# Mutating a nanobody against a PepSY domain-containing protein

The target is a PepSY domain-containing protein from Hyphomicrobiaceae.

Target sequence: MPDARAQAPLQVTAAQASEDETPADIIAVQIRKQGYECTNPKSAKRDPEASKPDLPVWILTCENATYRVRLVGNMADHVEKL

Starting nanobody, numbered sequentially along the chain: QVQLQESGGGLVQAGGSLRLSCAVSGSLSSIDDVGWYRQAPGKQREFVASIDSGGSTQYRDSVKGRFTISRDNAKNTVYLQMNSLKPEDTAVYYCNADKPIRSRSNDFDYYWGQGTQVTVSS

In silico complex, binder last:
Amino acid sequence: MPDARAQAPLQVTAAQASEDETPADIIAVQIRKQGYECTNPKSAKRDPEASKPDLPVWILTCENATYRVRLVGNMADHVEKL
Amino acid sequence: QVQLQESGGGLVQAGGSLRLSCAVSGSLSSIDDVGWYRQAPGKQREFVASIDSGGSTQYRDSVKGRFTISRDNAKNTVYLQMNSLKPEDTAVYYCNADKPIRSRSNDFDYYWGQGTQVTVSS
Repeated sequence: MPDARAQAPLQVTAAQASEDETPADIIAVQIRKQGYECTNPKSAKRDPEASKPDLPVWILTCENATYRVRLVGNMADHVEKL
Repeated sequence: QVQLQESGGGLVQAGGSLRLSCAVSGSLSSIDDVGWYRQAPGKQREFVASIDSGGSTQYRDSVKGRFTISRDNAKNTVYLQMNSLKPEDTAVYYCNADKPIRSRSNDFDYYWGQGTQVTVSS
């Protein structure tokens, strides 16, 4: 059985690293790699009308813009600025 | 500290094949995801394919079944085999590598290569 409690936090960064990455954070990184600007990602919600079981579509809301993003795994296959 | 060098681009007729290579200076085992992106003139850079440290692959829908990404940790190299090439595949292809999330202090979210040109003539 894993003994996760035995691992002492490293430093102050362990407290910062304890925040789970949200879907918005993950999607924002992927669209930035493709040249899209996303300041302070706020939310990512499934778009059920556009999604298929193997090709989820998310609406990513950034401070500066909103995007519709289709994923394959965690990679952005298609990005549309709304 | 990590550098990526693409090679294998060139001119090819539609229906042909090319294999791109991305040589990683430094240890490929210290890199999480390696991927290929491409950019045609006047278009946004777009995802093509990725492979993670465990060998799991993802592909852009339009290349699935035609392109295959693979990695050779002994050679610190990632490959993109491109078959059944179409004129729409014409672009500069870039290699991209993610640092592991634990390398956090850091100016090293990911690295880009300089790119290699692929031109598919009709």

All structures and binding effects described here are computed predictions rather than measurements.

## Step 1: N96D

Put simply, N96D is predicted to make this binder stick to the target much less tightly. In the parent sequence, N96 of CDR3 lies against target K33 and hydrogen-bonds to it. Aspartate might seem a natural partner for lysine, yet the variant finds no reliable binding position, which suggests that the neutral amide matters. The mutation is dropped.

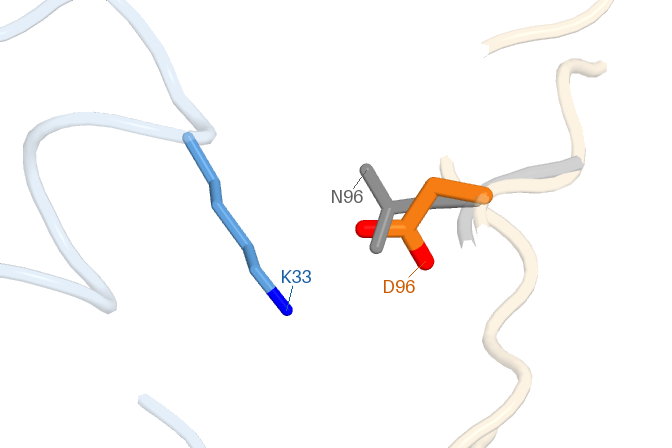
N96D near target K33, with the variant laid onto the parent's pose, the old side chain in gray, the new one in orange and the target in blue. In every panel, a dashed line is a polar contact in that particular model; the text counts only contacts that most of the models share.

## Step 2: N96V

The model suggests that N96V leaves affinity for the target far lower than before. Valine is close to asparagine in size, but its branched hydrocarbon side chain cannot hydrogen-bond to target K33. No dependable complex emerges, perhaps for want of that bond, and N96 stays.

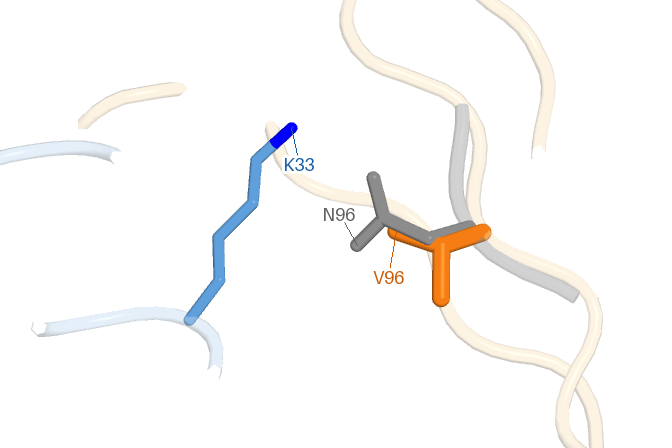
N96V beside target K33, with the variant overlaid on the parent's pose.

## Step 3: S50K

The S50K variant is assessed next, and its predicted binding is weaker than that of the parent sequence. S50, in CDR2, rests against target M75. Lysine keeps that contact, but the binder shifts, and F108 in CDR3 comes to touch target V29. A long, charged side chain may be a poor neighbor for the nonpolar methionine. The mutation is not kept.

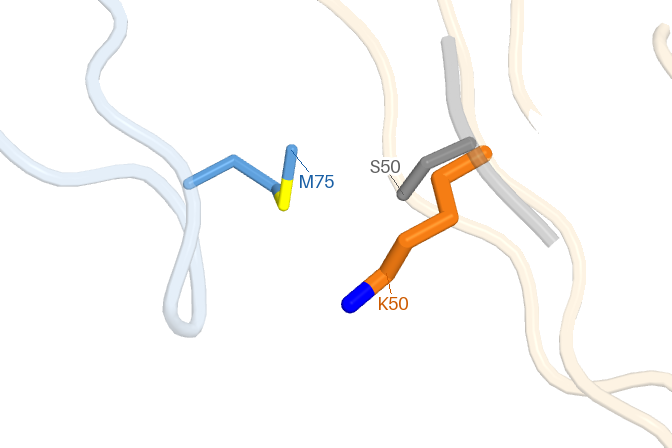
S50K and the target's M75.

## Step 4: N96W

As a variant of the parent sequence, N96W is expected to be a much weaker binder. A bulky indole replaces the small amide that meets target K33. Aromatic rings can associate with lysine, but here the model cannot place the binder with any certainty, possibly because the site has too little room. The parent is unchanged.

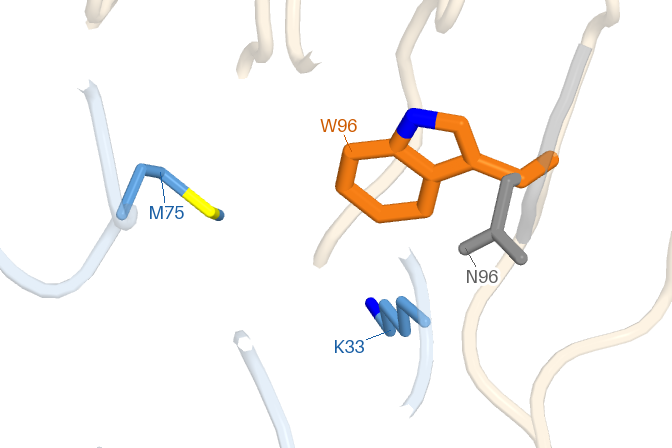
N96W with target K33 and M75, the variant superimposed on the parent's pose.

## Step 5: N96Y

Following N96Y, predicted binding to the target is greatly reduced. Tyrosine can form hydrogen bonds, but its hydroxyl lies much farther from the backbone than the amide that engages target K33. Again no clear binding position is found, so polarity alone seems insufficient. Asparagine is retained.

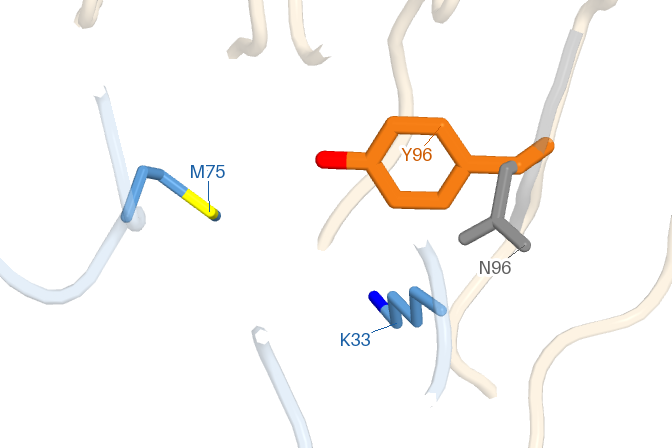
N96Y with target K33 and M75, the variant laid onto the parent's pose.

## Step 6: N96R

In short, N96R is predicted to loosen the binder's hold on the target considerably. Arginine would put a long, positive side chain where asparagine bonds to the positive target K33, and the resulting complex is too uncertain to interpret. Repulsion may contribute, but acidic and neutral replacements also fare badly, which points to a need for asparagine's particular shape and bonding. N96 remains.

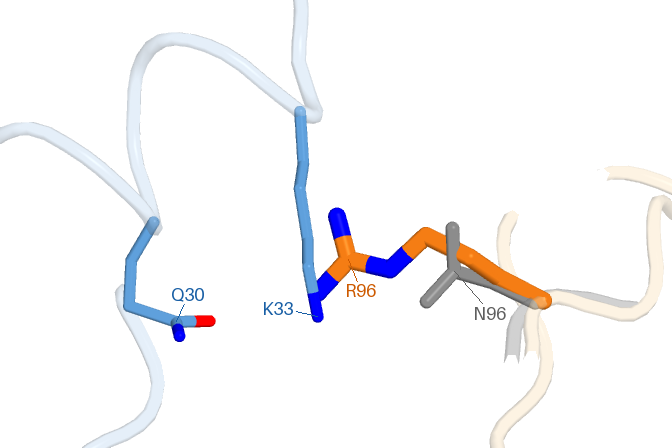
N96R near target Q30 and K33, with the variant overlaid on the parent's pose.

## Step 7: S50G/D98S

The model suggests that S50G/D98S leaves affinity lower than before. Glycine at CDR2 position 50 gives up the contact with target M75, while serine at CDR3 position 98 reduces a salt bridge with target K33 to a hydrogen bond. The binder shifts, bringing its I101 against target I26 and its D61 into a salt bridge with target R70, though also near the like-charged target D77. Either mutation could be responsible, and both are discarded.

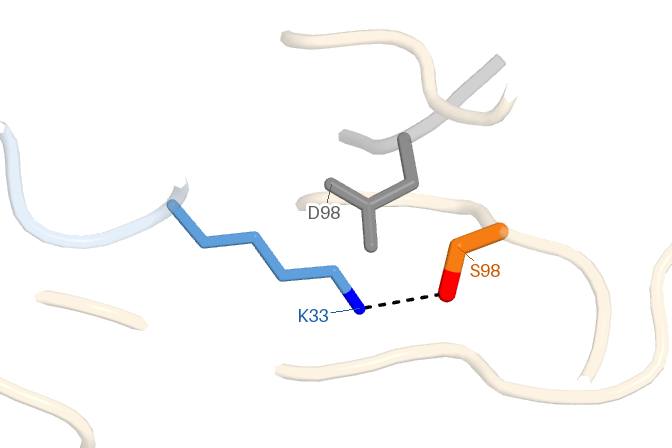
D98S, one of the paired mutations, beside target K33.

## Step 8: D33M/N96W

For the D33M/N96W variant, computed binding is weaker than that of the parent sequence. Originally, binder D33 in CDR1 touches target M75, and N96 bonds to target K33. The variant docks in a different way, with M33 against target K45, R46 and P48, and W96 also on P48. These nonpolar contacts replace the original ones and apparently do not make up for them. Neither mutation is kept.

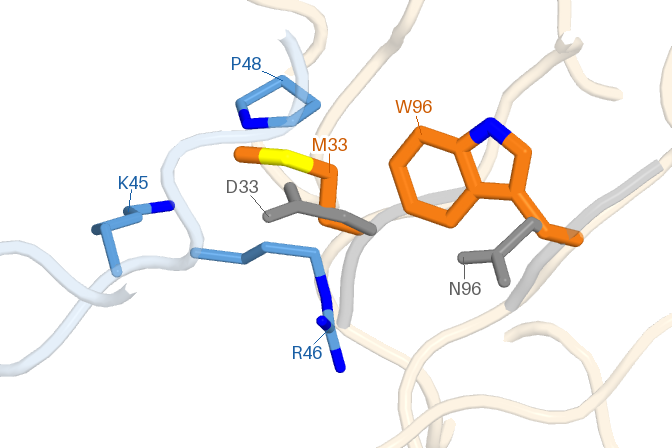
D33M/N96W with target K45, R46 and P48, the old binder laid onto the new pose.

## Step 9: S105R/Y110S

As a variant of the parent sequence, S105R/Y110S is predicted to be a stronger binder. Both positions are in CDR3. Neither serine nor arginine at 105 holds a steady contact with the target, and where Y110 leaned on target K33, S110 only grazes it. The binder shifts, but the contacts do not explain the gain, and neither mutation can be credited alone. The pair is carried forward in a new parent sequence.

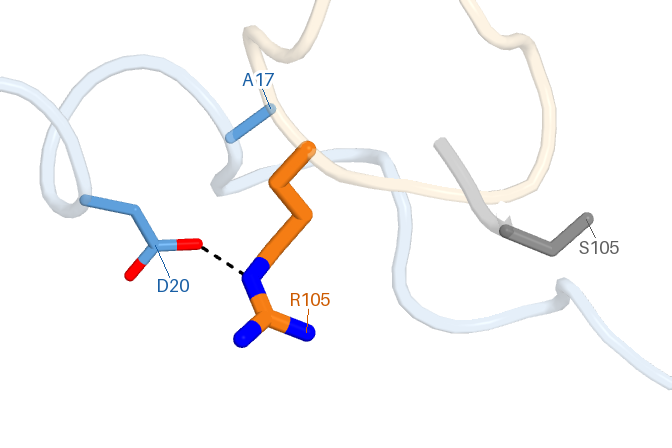
S105R near target A17 and D20, with the old binder superimposed on the new pose.

## Step 10: S110W

Following S110W, modelled binding to the target is reduced. Serine hardly reaches target K33, whereas tryptophan spreads across V29, R32 and K33 on the target, and the binder moves. More contact is not necessarily better: a large ring here may keep the rest of the interface from seating well, which would also fit the gain when tyrosine was removed. S110 stays.

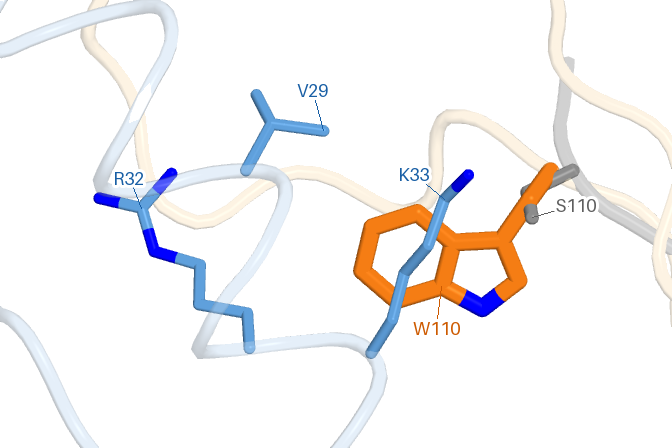
S110W against target V29, R32 and K33.

## Step 11: R105Y

Put simply, R105Y is predicted to make this binder stick about as tightly as before. The binder moves, but neither arginine nor tyrosine at this CDR3 position maintains a contact with the target. The positive charge therefore seems dispensable. With no gain from the exchange, R105 is retained.

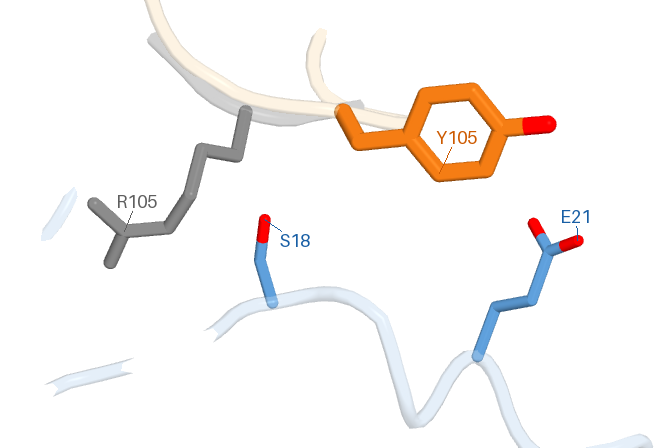
R105Y near target S18 and E21, with the old binder overlaid on the new pose.

## Step 12: R105M

The model suggests that R105M leaves affinity roughly where it was. The binder shifts and methionine settles against target D20, where arginine had no lasting partner. A nonpolar side chain has little to offer a carboxylate, which may be why the contact brings no clear benefit. The parent keeps R105.

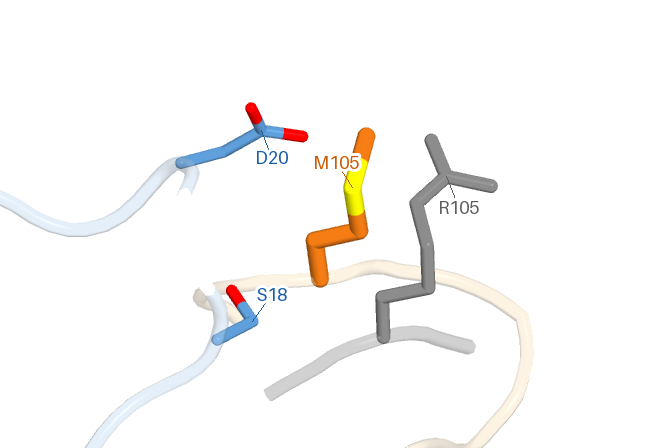
R105M with target S18 and D20, the old binder laid onto the new pose.

## Step 13: D98E/R105N

The variant assessed here is D98E/R105N, and its predicted binding is far weaker than the parent's. N105, like the arginine, has no steady partner. E98 keeps the salt bridge to target K33 and also lies against that lysine, but the binder shifts and N96 loses its close fit to K33. The extra methylene of glutamate may disturb this arrangement, although the two mutations are not tested separately. Both are dropped.

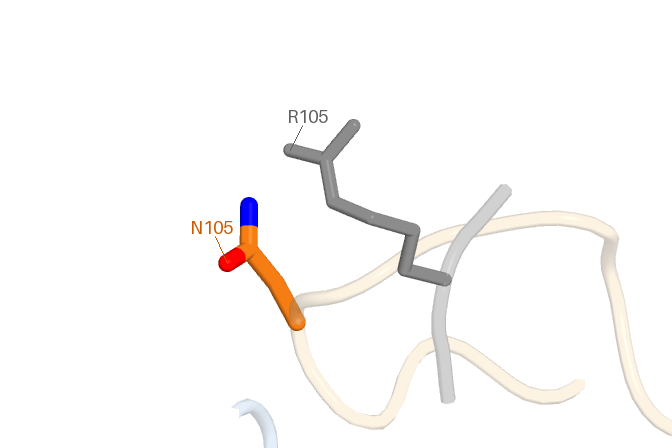
R105N, with the old binder laid onto the new pose and no target residue close enough to be drawn.

## Step 14: R102S

Relative to the parent sequence, R102S is expected to be a stronger binder. Neither side chain at this CDR3 position touches the target consistently, so direct contacts do not account for the result. The binder does shift, and removing a long, charged side chain may let the loop settle differently. R102S joins the parent sequence.

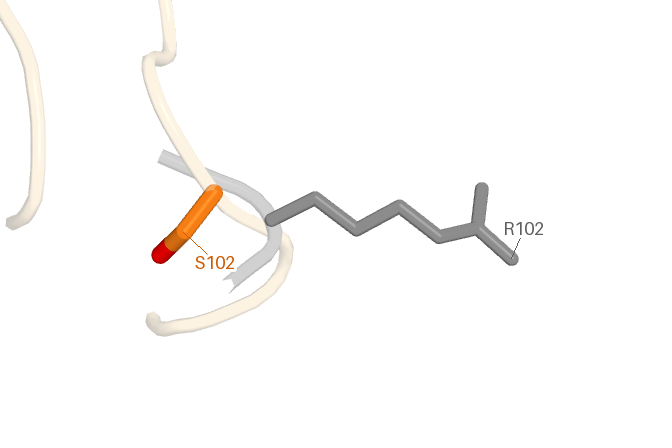
R102S, with no target residue near enough to be shown.

## Step 15: D33F

Following D33F, predicted binding is reduced. In the current parent, D33 of CDR1 only brushes target M75. Phenylalanine makes fuller contact, normally a favorable pairing with methionine, but the binder moves and its Q58, in CDR2, loses touch with target V72. The local gain seems to come at the expense of the wider fit, and D33 stays.

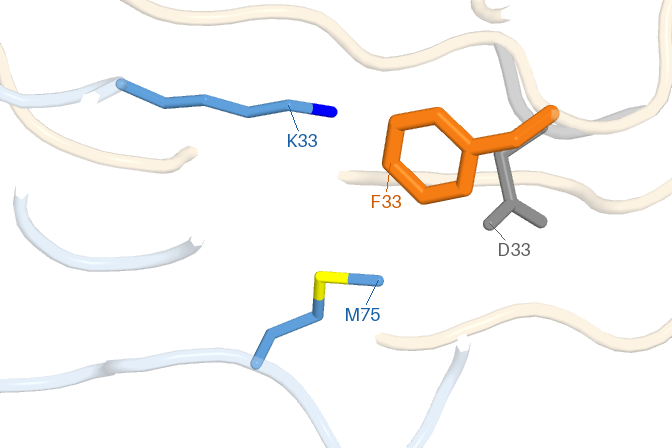
D33F with target K33 and M75, the old binder superimposed on the new pose.

## Step 16: D98Q

In plain terms, D98Q is predicted to make this binder stick much less tightly. The salt bridge to target K33 becomes a hydrogen bond, the binder shifts, and N96 again loses its close fit to that lysine. Glutamine is longer than aspartate and uncharged. Read alongside the variants containing serine or glutamate, this suggests that position 98 needs both a negative charge and a short reach. D98 is retained.

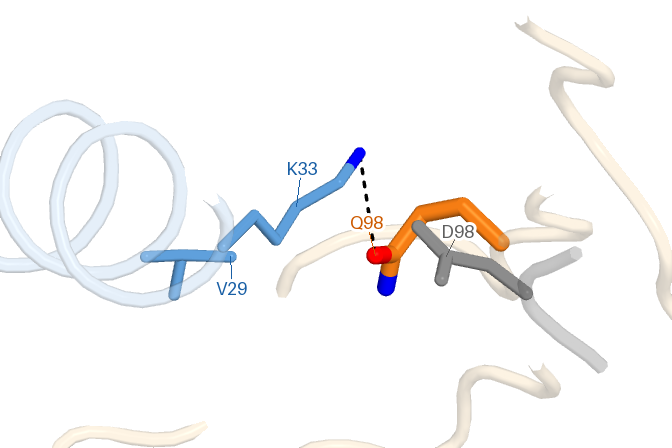
D98Q near target V29 and K33.

## Step 17: R105K/F108M

The model suggests that R105K/F108M leaves affinity lower than before. In the current parent, these CDR3 residues both reach the target, R105 at D20 and F108 at V29. Lysine instead touches target A17, methionine finds no steady partner, and binder Q58 parts from target M75 as the complex rearranges. Losing the nonpolar contact with V29 is a plausible cause, though lysine may share the blame. Neither mutation is kept.

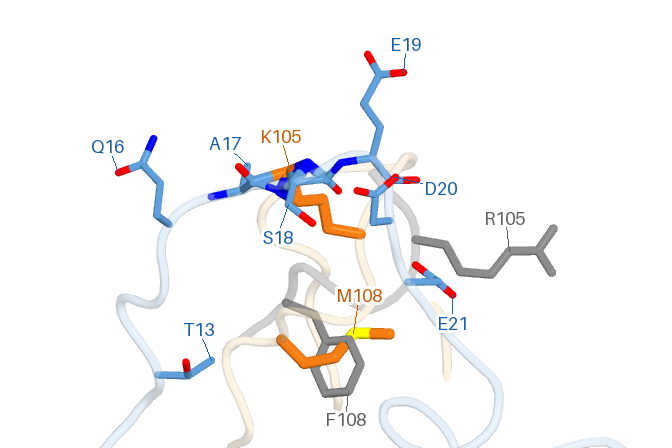
R105K/F108M with target T13 and Q16 through E21, the old binder laid onto the new pose.

## Step 18: S50N

For the S50N variant, computed binding is stronger than that of the parent sequence. Like serine, asparagine rests on target M75, and the new contacts appear elsewhere, in the framework. Binder F47 gains a backbone hydrogen bond to target Q34, and binder D61 forms a salt bridge with target R70, although it also nears the negative target D77. A neutral side chain of modest size may seat this face better than lysine or glycine can. S50N is carried forward.

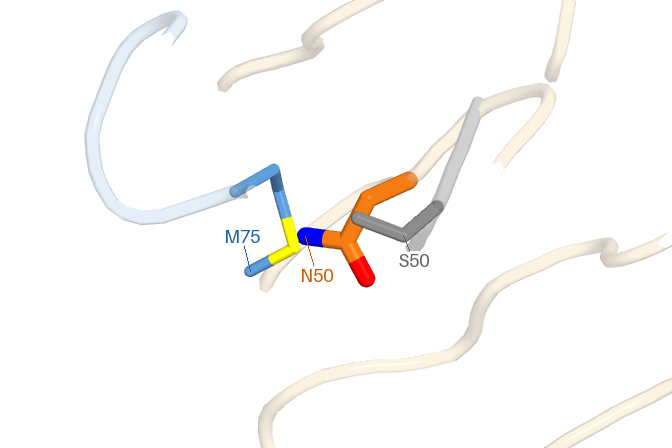
S50N beside the target's M75.

## Step 19: N96R/F108V

As a variant of the parent sequence, N96R/F108V is predicted to be a far weaker binder. R96 still lies against target K33, but a hydrogen bond has given way to an encounter between like charges. V108 leaves target V29 and scarcely reaches target T13. The binder shifts, losing the links from its F47, Q58 and D61 to target Q34, V72 and R70, respectively. The result agrees with N96R alone, while the share due to F108V is unknown. Both are dropped.

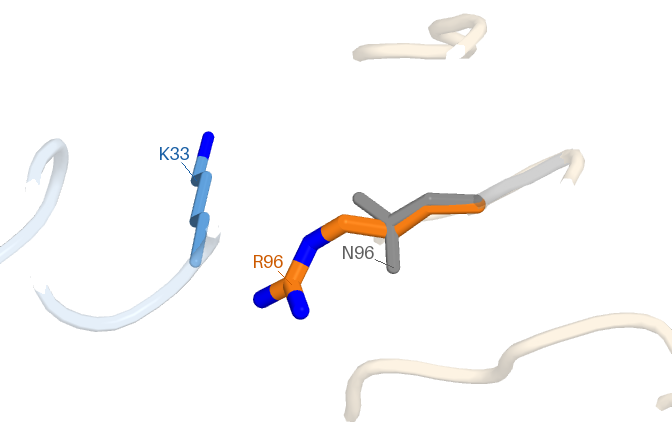
N96R beside target K33, with the old binder overlaid on the new pose.

## The resulting design and what the target wants

The best design overall is the parent from step 18, S50N/R102S/S105R/Y110S. It is predicted to bind far more strongly than the starting nanobody, through a confidently modelled interface.

Final sequence: QVQLQESGGGLVQAGGSLRLSCAVSGSLSSIDDVGWYRQAPGKQREFVANIDSGGSTQYRDSVKGRFTISRDNAKNTVYLQMNSLKPEDTAVYYCNADKPISSRRNDFDSYWGQGTQVTVSS

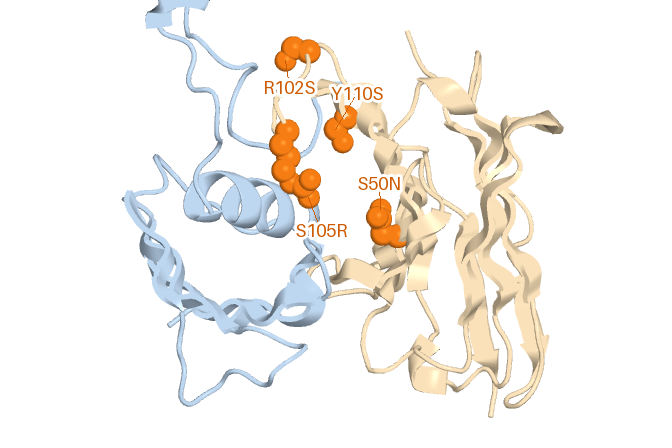
The whole final complex, with the target in pale blue, the binder in pale orange and the side chains that differ from the start as orange spheres.

Above all, the predictions favor a precise fit around target K33. The binder needs a short, neutral amide at N96 for a hydrogen bond and a short acid at D98 for a salt bridge, while framework Y37 and W112 lie against the same lysine. Every variant altered at 96 or 98 is predicted to bind less well, even when the change looks conservative.

Target M75 is covered by binder F47, N50 and Q58, with a compact, neutral polar residue preferred at 50. The framework adds contacts from R45 and F47 to target Q34, from Q44 to Y36, from R60 to the backbone of D77, and from D61 to R70, D77 and H78. These framework residues and Q58 are never mutated, so their importance is inferred from the structure alone.

Along CDR3, the predictions favor keeping the aromatic F108 on target V29, although it is only ever changed alongside another residue. Binder R105 and N106 meet target I26 and form hydrogen bonds involving the backbone, with target E21 and D25 respectively. Position 105 also tolerates tyrosine or methionine in an earlier parent, and small serines are favored at 102 and 110.

The changes to avoid are any replacement at 96, a longer or uncharged residue at 98, lysine at 50, and large rings at binder positions 33 and 110. Those rings add local contact, yet they shift the binder and lower its predicted affinity.